Nanobody variants against Immunity protein 74

A glutamate on a helix of Immunity protein 74, from Bacteroidota, faces the CDR2 loop of a 121-residue nanobody. Around it, the target's helices and strands present a mix of charged and hydrophobic side chains. All structures and binding outcomes described here are computed predictions, and none comes from an assay.

Target sequence: MKVEYSILTPSTMKIIVDNKKEMYIQGEGTTEPKFYADIDSIKNWEPPYEQEPITENEKKEIISSIEKASKKGKIPIIFD

Starting nanobody: QVQLVETGGGLVQPGGSLRLSCTASGFTFDFYLMNWVRQAPGKGLEWLSSITSNSIIILYADSVKGRFTISRDNAKNTLYLQMNSLQPDDTAVYFCAKGRRPARPGDYAYWGQGTQVTVSS

Predicted starting complex, target first:
Amino acid sequence: MKVEYSILTPSTMKIIVDNKKEMYIQGEGTTEPKFYADIDSIKNWEPPYEQEPITENEKKEIISSIEKASKKGKIPIIFD
Amino acid sequence: QVQLVETGGGLVQPGGSLRLSCTASGFTFDFYLMNWVRQAPGKGLEWLSSITSNSIIILYADSVKGRFTISRDNAKNTLYLQMNSLQPDDTAVYFCAKGRRPARPGDYAYWGQGTQVTVSS
Repeated sequence: MKVEYSILTPSTMKIIVDNKKEMYIQGEGTTEPKFYADIDSIKNWEPPYEQEPITENEKKEIISSIEKASKKGKIPIIFD
Repeated sequence: QVQLVETGGGLVQPGGSLRLSCTASGFTFDFYLMNWVRQAPGKGLEWLSSITSNSIIILYADSVKGRFTISRDNAKNTLYLQMNSLQPDDTAVYFCAKGRRPARPGDYAYWGQGTQVTVSS
């Protein structure tokens, strides 16, 4: 699974999986700096994949991949 | 439903160590960020440390950096706090908490009854 992300606004993050499925999740950027991503906002893929469920294993892999990648970056992403 | 139970507190001399445990039930522990907080007599809540679901990102308050170590064992639904070099001003009730690190005292969704730590000669 290939996971990419970008912080779009102080409250929104985009996630792309396998160069194909996308989602937008909610969060809060801080001046520490950090982005606290709301784990309960991980719900649906964007069209045309909105009918496909996000499995527990996919959710875990997405969270882990983004936290690992962001730890080395300027803005750590923390799912809470 | 959601339950957090802290254990491991007690009386210790200055310079001593304690290890606190927090056992969780009623939610999927390994999805959520967990925290340690404390409340000294007559004071508000003080955030100490947070750990992400897979332990990849760990945060500490400046007051405890280098002395306290947070960890978790997701297979046992248990959160830990190793406290070293304890001093009298570490005397407090220690709580674990599920959810967002509190910049604000009202942000914790769930927390336990706490465990008393007393540092005294």

Numbering is sequential along each chain and follows no antibody scheme. Each round mutates the baseline, the best binder so far, and is judged against it.

What does N54K do in CDR2, where the asparagine only grazes target I63, S64 and E67? It is predicted to impair binding severely, and the starting design remains the baseline. No reliable pose emerges, so poor fit of the long, charged lysine against the helix is only a guess.

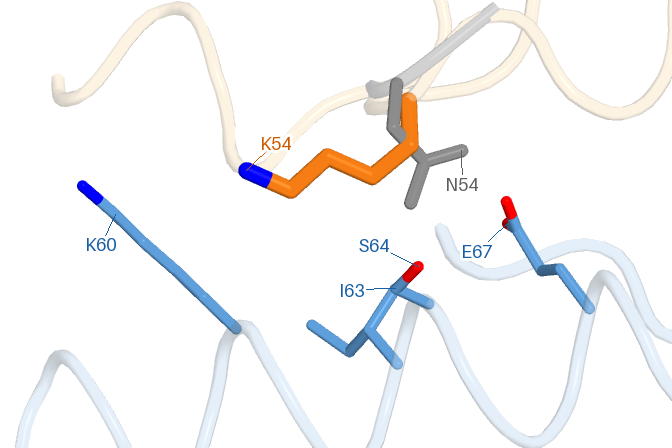
N54K is shown near target K60, I63, S64 and E67, with the old side chain gray, the new one orange and target residues blue. The close-ups each come from a single predicted structure, whose polar contacts are dashed; only those that persist from model to model count as bonds in the text.

In CDR1, D30 forms a salt bridge with target K60, so what follows from D30S? Predicted binding is reduced, and D30 stays. The variant cannot be placed with confidence, but a neutral serine presumably forfeits the attraction to the lysine.

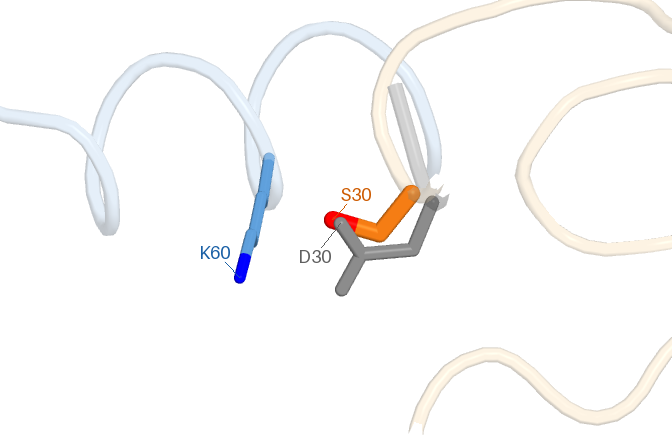
D30S is shown beside target K60.

How does L33M/N54D fare, when L33 in CDR1 rests on target I78 and D80, and N54 skims I63, S64 and E67? The variant is expected to be a much weaker binder and is dropped. Its pose is uncertain. An aspartate might be repelled by target E67, but either mutation could be responsible.

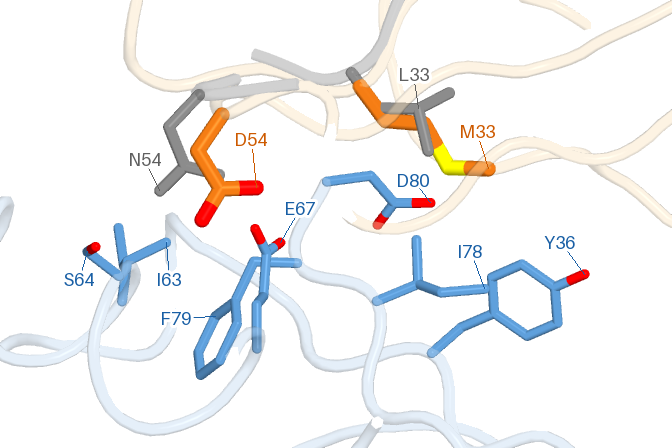
L33M/N54D appears with target residues including S64, E67, I78 and D80.

What happens with I57F, at a CDR2 position that lies against target E67 and I78? This mutation is predicted to improve binding and joins the baseline. Phenylalanine keeps those neighbors and reaches target K71 and P76, probably filling the space between helix and strand more fully. Elsewhere, binder R100 trades its salt bridge with target E28 for one with D38, while packing against target I39 and K34 is lost.

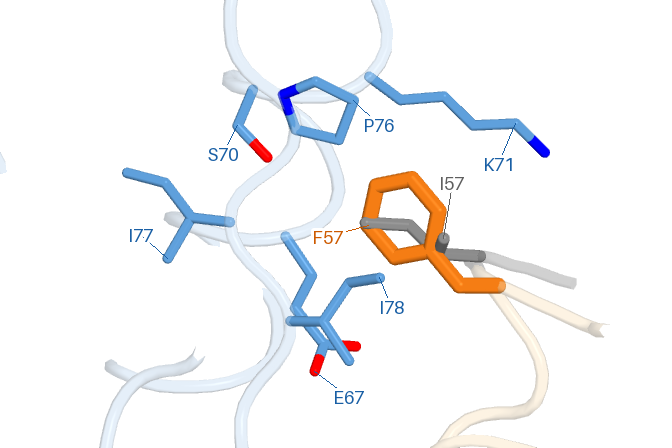
I57F is drawn among target E67, K71, P76 and I78.

T28 in CDR1 makes only glancing contact with target E56, so what comes of T28H? Predicted binding is improved, and H28 is carried forward. Histidine lies against the glutamate and hydrogen-bonds to it, suggesting that its longer reach helps in this setting.

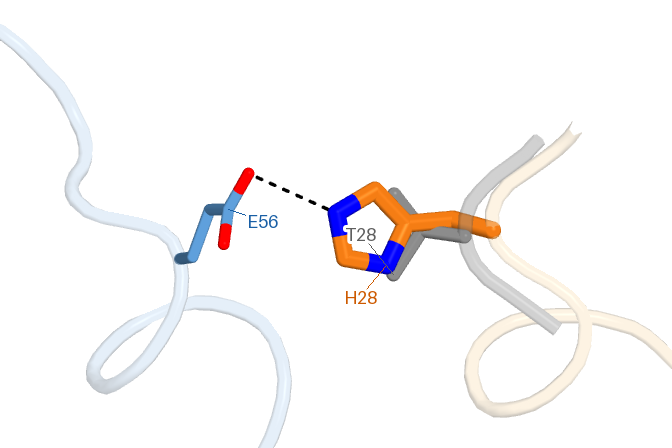
T28H is shown next to target E56.

What is the effect of R100K in CDR3, where arginine forms salt bridges with target D38 and D80 and hydrogen-bonds to the backbone of Y36? It is predicted to impair binding, so R100 remains. Lysine still pairs with D38 and touches D80, but loses the D80 salt bridge and the backbone bond. Arginine's broad tip may span these partners more easily.

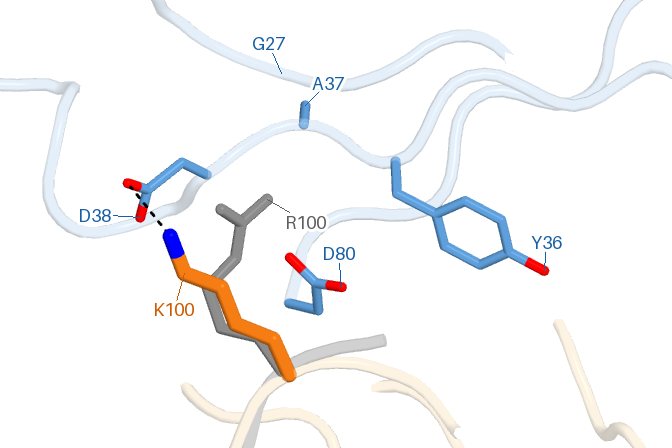
R100K appears with target Y36, D38 and D80.

How does H28T/I56V compare, given that H28 bonds to target E56, while I56 in CDR2 leans on target E67 and K68 and bonds through its backbone to K71? Predicted binding is sharply reduced, and the baseline stands. Threonine scarcely reaches E56, whereas valine keeps the same partners. The lost hydrogen bond or valine's smaller surface could contribute, but the contacts do not readily explain so large a drop.

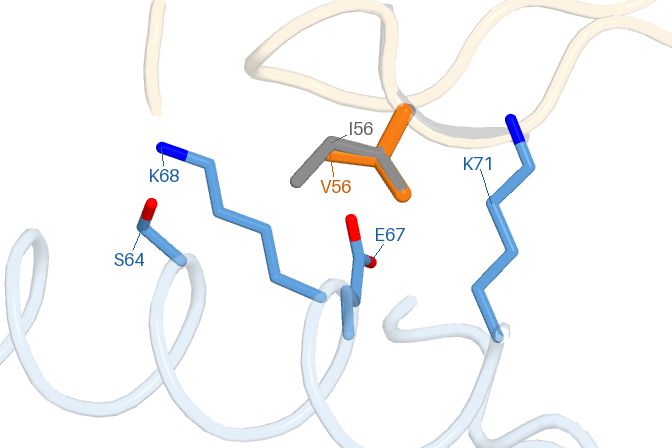
I56V is drawn with target S64, E67, K68 and K71.

What about N54H/I56L, which replaces an asparagine brushing target S64 and an isoleucine lying on E67 and K68? A far weaker binder is expected, and neither mutation is kept. Histidine settles against S64 and leucine preserves the old contacts, but binder T52 loses its hydrogen bond to target E67. One of the new shapes may nudge CDR2 out of position.

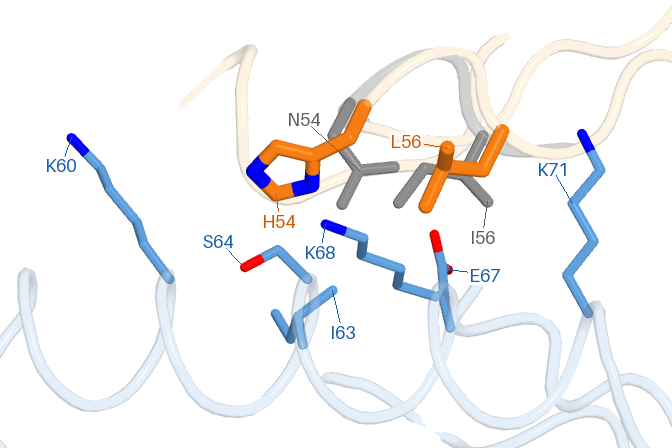
N54H/I56L is shown with target residues including S64, E67, K68 and K71.

F31 in CDR1 covers target E56, K59 and K60, and N54 hardly meets S64, so what does F31L/N54T do? The pair is predicted to improve binding and enters the baseline. Leucine retains K59 and K60, while threonine sits against S64 and hydrogen-bonds to E67. Binder D30 and I56 gain packing on target K60 and K71, respectively, though binder R104 loses a salt bridge to target E28. The new hydrogen bond is a plausible cause, but neither mutation is tested alone.

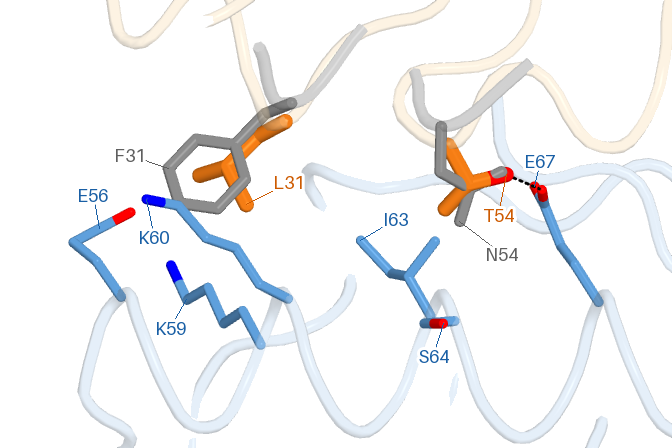
F31L/N54T appears alongside target E56, K59, K60, S64 and E67.

What results from L31W/Y32W in CDR1, where L31 touches target K59 and K60, and Y32 rests on I39 and hydrogen-bonds to D40? Predicted binding is greatly reduced, and the pair is discarded. W31 contacts target E56 and K59, and W32 extends to D80 but gives up the D40 bond. Binder I56 and R100 also lose hydrogen bonds, which suggests that the added bulk disturbs the wider interface.

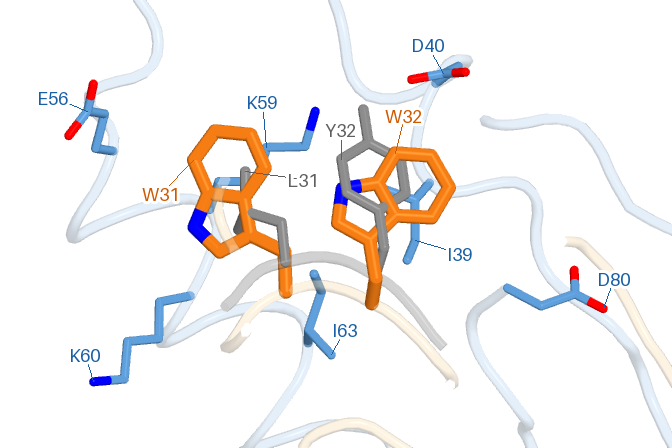
L31W/Y32W is drawn with target I39, D40, E56, K59, K60 and D80.

How does R100K fare on the present baseline, with arginine still engaging target D38, D80 and the Y36 backbone? Predicted binding is essentially unchanged, and R100 is retained. Lysine again keeps the D38 salt bridge and contact with D80. These contacts do not explain why it costs less here, so any advantage of arginine seems to depend on the surrounding sequence.

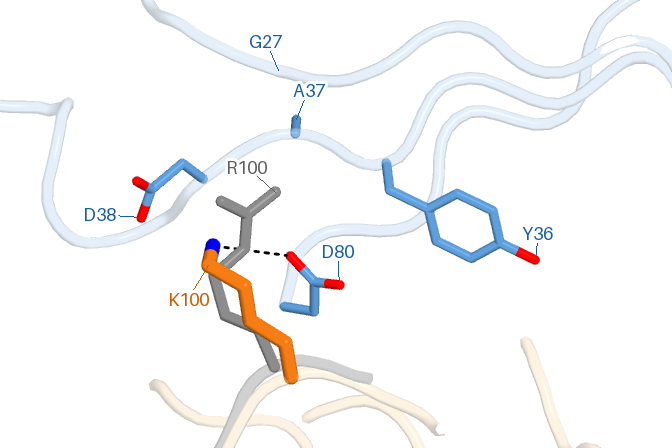
R100K is shown among target Y36, A37, D38 and D80.

What does F57I do, now that the ring lies among target E67, K71, P76 and I78? It is predicted to impair binding heavily, so F57 stays. Isoleucine reaches only E67 and I78. Binder L59 regains target K34, but D30, I56 and R100 on the binder all lose interactions. The ring probably helps seat the whole nanobody.

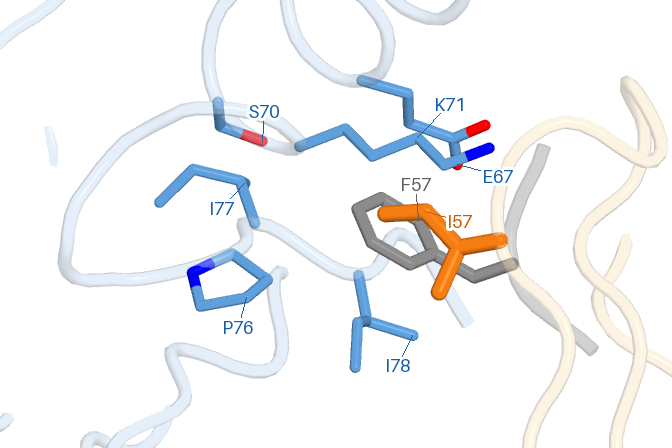
F57I appears with target E67, K71, P76 and I78.

How does T54I/F57H turn out, when T54 touches target S64 and bonds to E67, and F57 spans E67, K71, P76 and I78? This variant is expected to be a much weaker binder and is set aside. Isoleucine keeps S64 but has no hydroxyl for E67. Histidine gains a hydrogen bond to the backbone of target I77 yet loses P76. Either loss could matter.

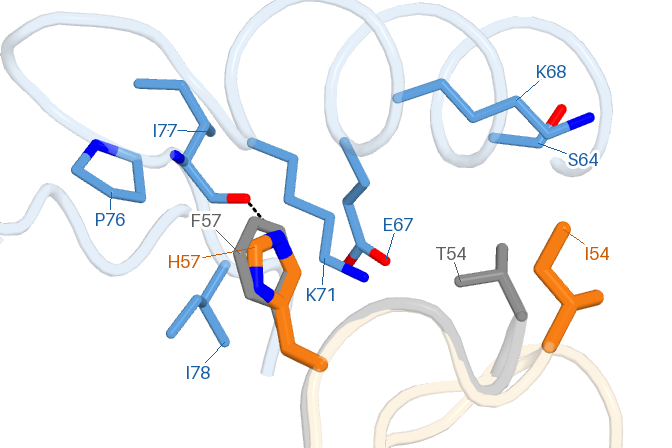
T54I/F57H is shown with target S64, E67, K71, P76, I77 and I78.

With L31 against target K59 and K60, and I56 against E67, K68 and K71, what follows from L31F/I56F? Predicted binding is reduced, leaving the baseline as it is. F31 adds target E56, and F56 exchanges packing on K71 for S64. Binder H28 and D30 lose their packing on target E56 and K60, so one or both rings may fit less well beside their neighbors.

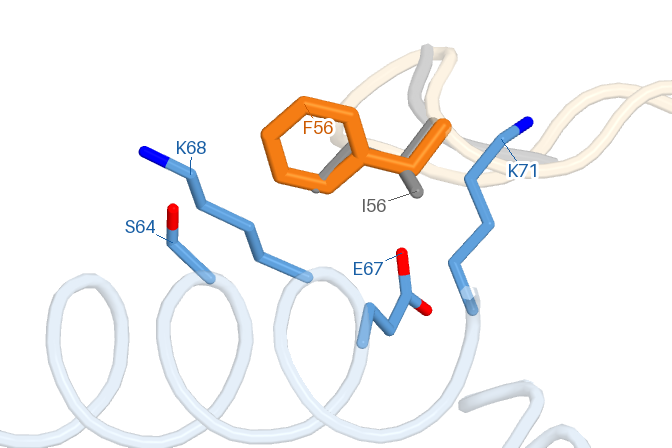
I56F is drawn beside target S64, E67, K68 and K71.

What comes of H28T/F57Y, where H28 now simply rests on target E56, and F57 contacts E67, K71, P76 and I78? The variant is expected to be a stronger binder and becomes the baseline. Tyrosine preserves the ring's contacts and adds hydrogen bonds to target S70 and the K71 backbone, while threonine now touches and bonds to E56. Binder R104 recovers its salt bridge to target E28, and binder I56 loses its backbone bond to K71. The tyrosine hydroxyl is a likely contributor, though its effect is not isolated.

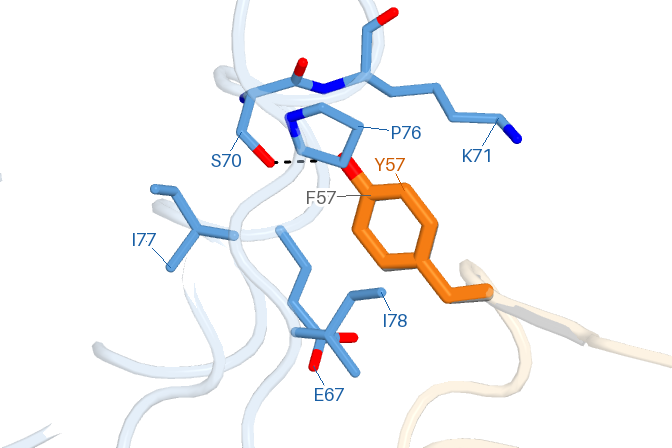
F57Y appears among target E67, S70, K71, P76 and I78.

What is the effect of T54K/Y57W, given that T54 hydrogen-bonds to target E67, and Y57 to S70 and the K71 backbone? The pair is predicted to impair binding severely and is not kept. With no dependable pose, the cause is uncertain. Both mutations remove a bonding hydroxyl and add bulk, which may crowd the helix.

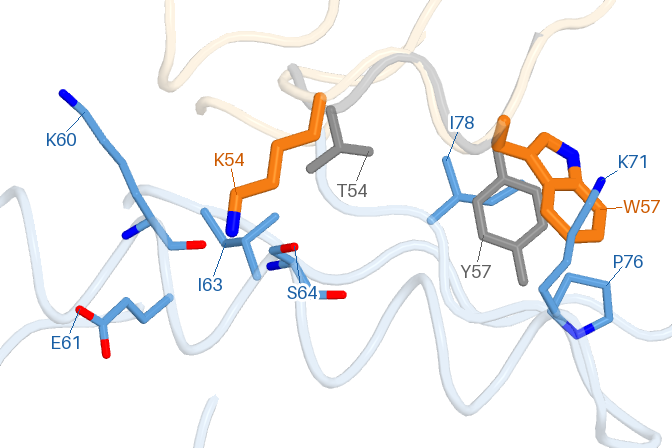
T54K/Y57W is laid onto the baseline's pose, with target residues including K60, S64, K71 and P76.

S53 in CDR2 lightly brushes target I63, and Y57 bonds to S70 and K71, so how does S53W/Y57Q fare? Predicted binding is greatly reduced, and the baseline holds. No trustworthy placement is found. Glutamine gives up the aromatic surface and tryptophan may be too large, but their effects cannot be separated.

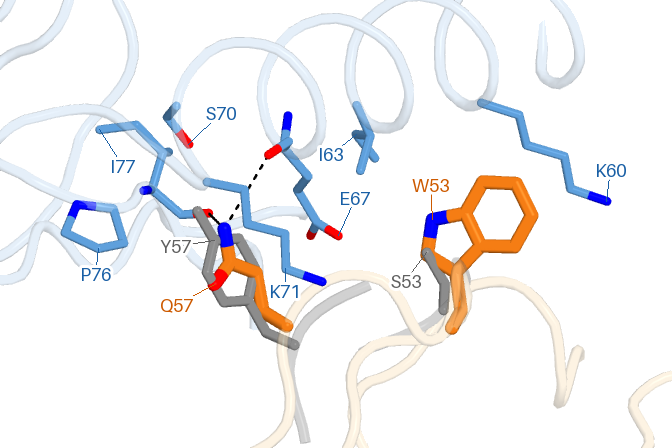
S53W/Y57Q is shown with target I63, E67, S70, K71 and P76.

What does R101M do in CDR3, where arginine forms a salt bridge with target E28, lies on Y36 and bonds through its backbone to D80? A far weaker binder is expected, so R101 stays. Methionine preserves the Y36 and D80 contacts but cannot pair with E28. Binder R100 also loses its bond to target Y36 and its packing on D38, though binder Y57 gains target I77. The positive charge probably helps hold CDR3 on these acidic strands.

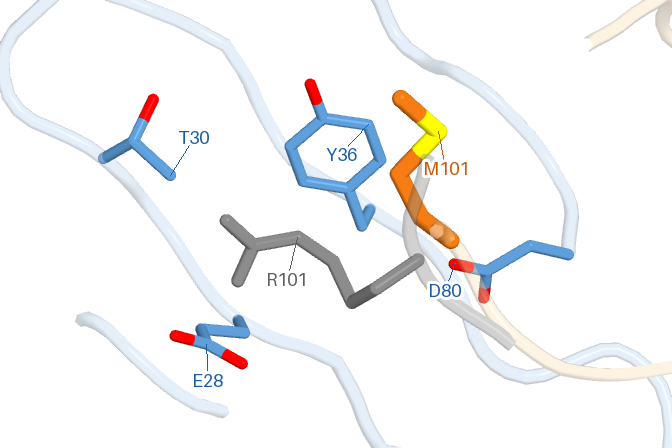
R101M is drawn with target E28, T30, Y36 and D80.

R104 in CDR3 also forms a salt bridge with target E28, so what happens with R104Y? It is predicted to impair binding, and R104 is kept. Tyrosine finds no lasting partner, and binder P102 loses contact with target Y36. The charge pair likely steadies this part of the loop.

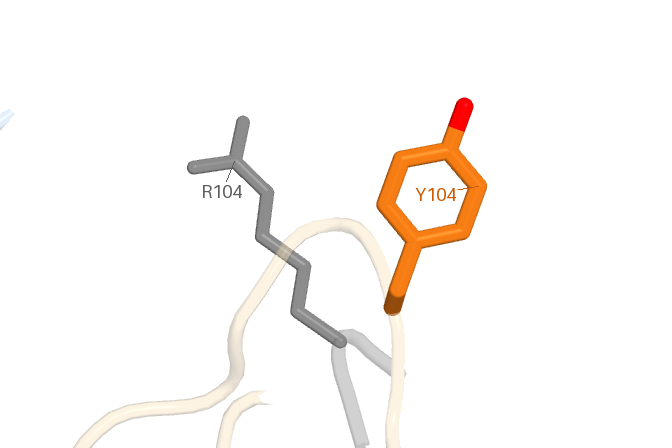
R104Y is shown with the baseline binder laid onto the new pose and no target residue close enough to draw.

The best design overall is the baseline formed by H28T/F57Y. It differs from the start by F31L/N54T/I57Y and is expected to be a much stronger binder, with a confidently modelled interface.

Final nanobody: QVQLVETGGGLVQPGGSLRLSCTASGFTFDLYLMNWVRQAPGKGLEWLSSITSTSIYILYADSVKGRFTISRDNAKNTLYLQMNSLQPDDTAVYFCAKGRRPARPGDYAYWGQGTQVTVSS

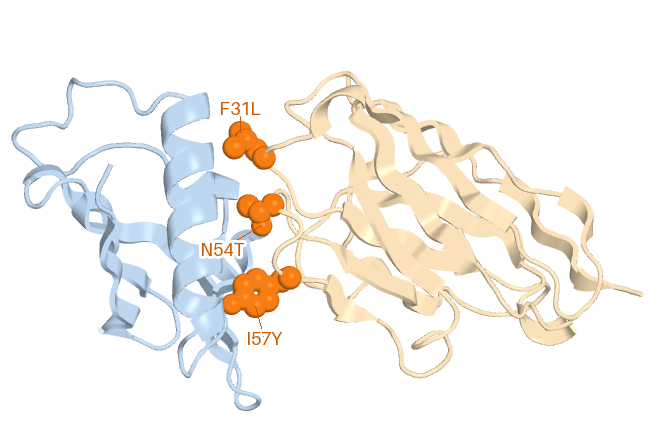
The whole final complex shows the target in pale blue and the binder in pale orange, with side chains that differ from the start as orange spheres.

The predictions favor a CDR2 that fits closely around target E67. Binder position 57 does best with a six-membered aromatic ring reaching target K71, P76 and I78, and tyrosine adds hydrogen bonds there. Small hydroxyl-bearing T52 and T54 bond to the glutamate, while I56 supplies branched hydrophobic packing along the helix.

In CDR1, the favored design has an acidic D30 facing target K60, a moderately sized L31 against target K59 and K60, and Y32 bonding to target D40. Either threonine or histidine at binder position 28 can engage target E56. In CDR3, the predictions favor positive charge, with R101 and R104 facing target E28, and R100 facing target D38 and D80. Lysine matches R100 in only one of the settings tried.

The predictions argue against removing these charge pairs, giving up the ring at position 57 or placing lysine at 54. Tryptophans at binder positions 31, 32, 53 and 57, and replacements for I56, also call for caution, although each is seen only alongside another mutation.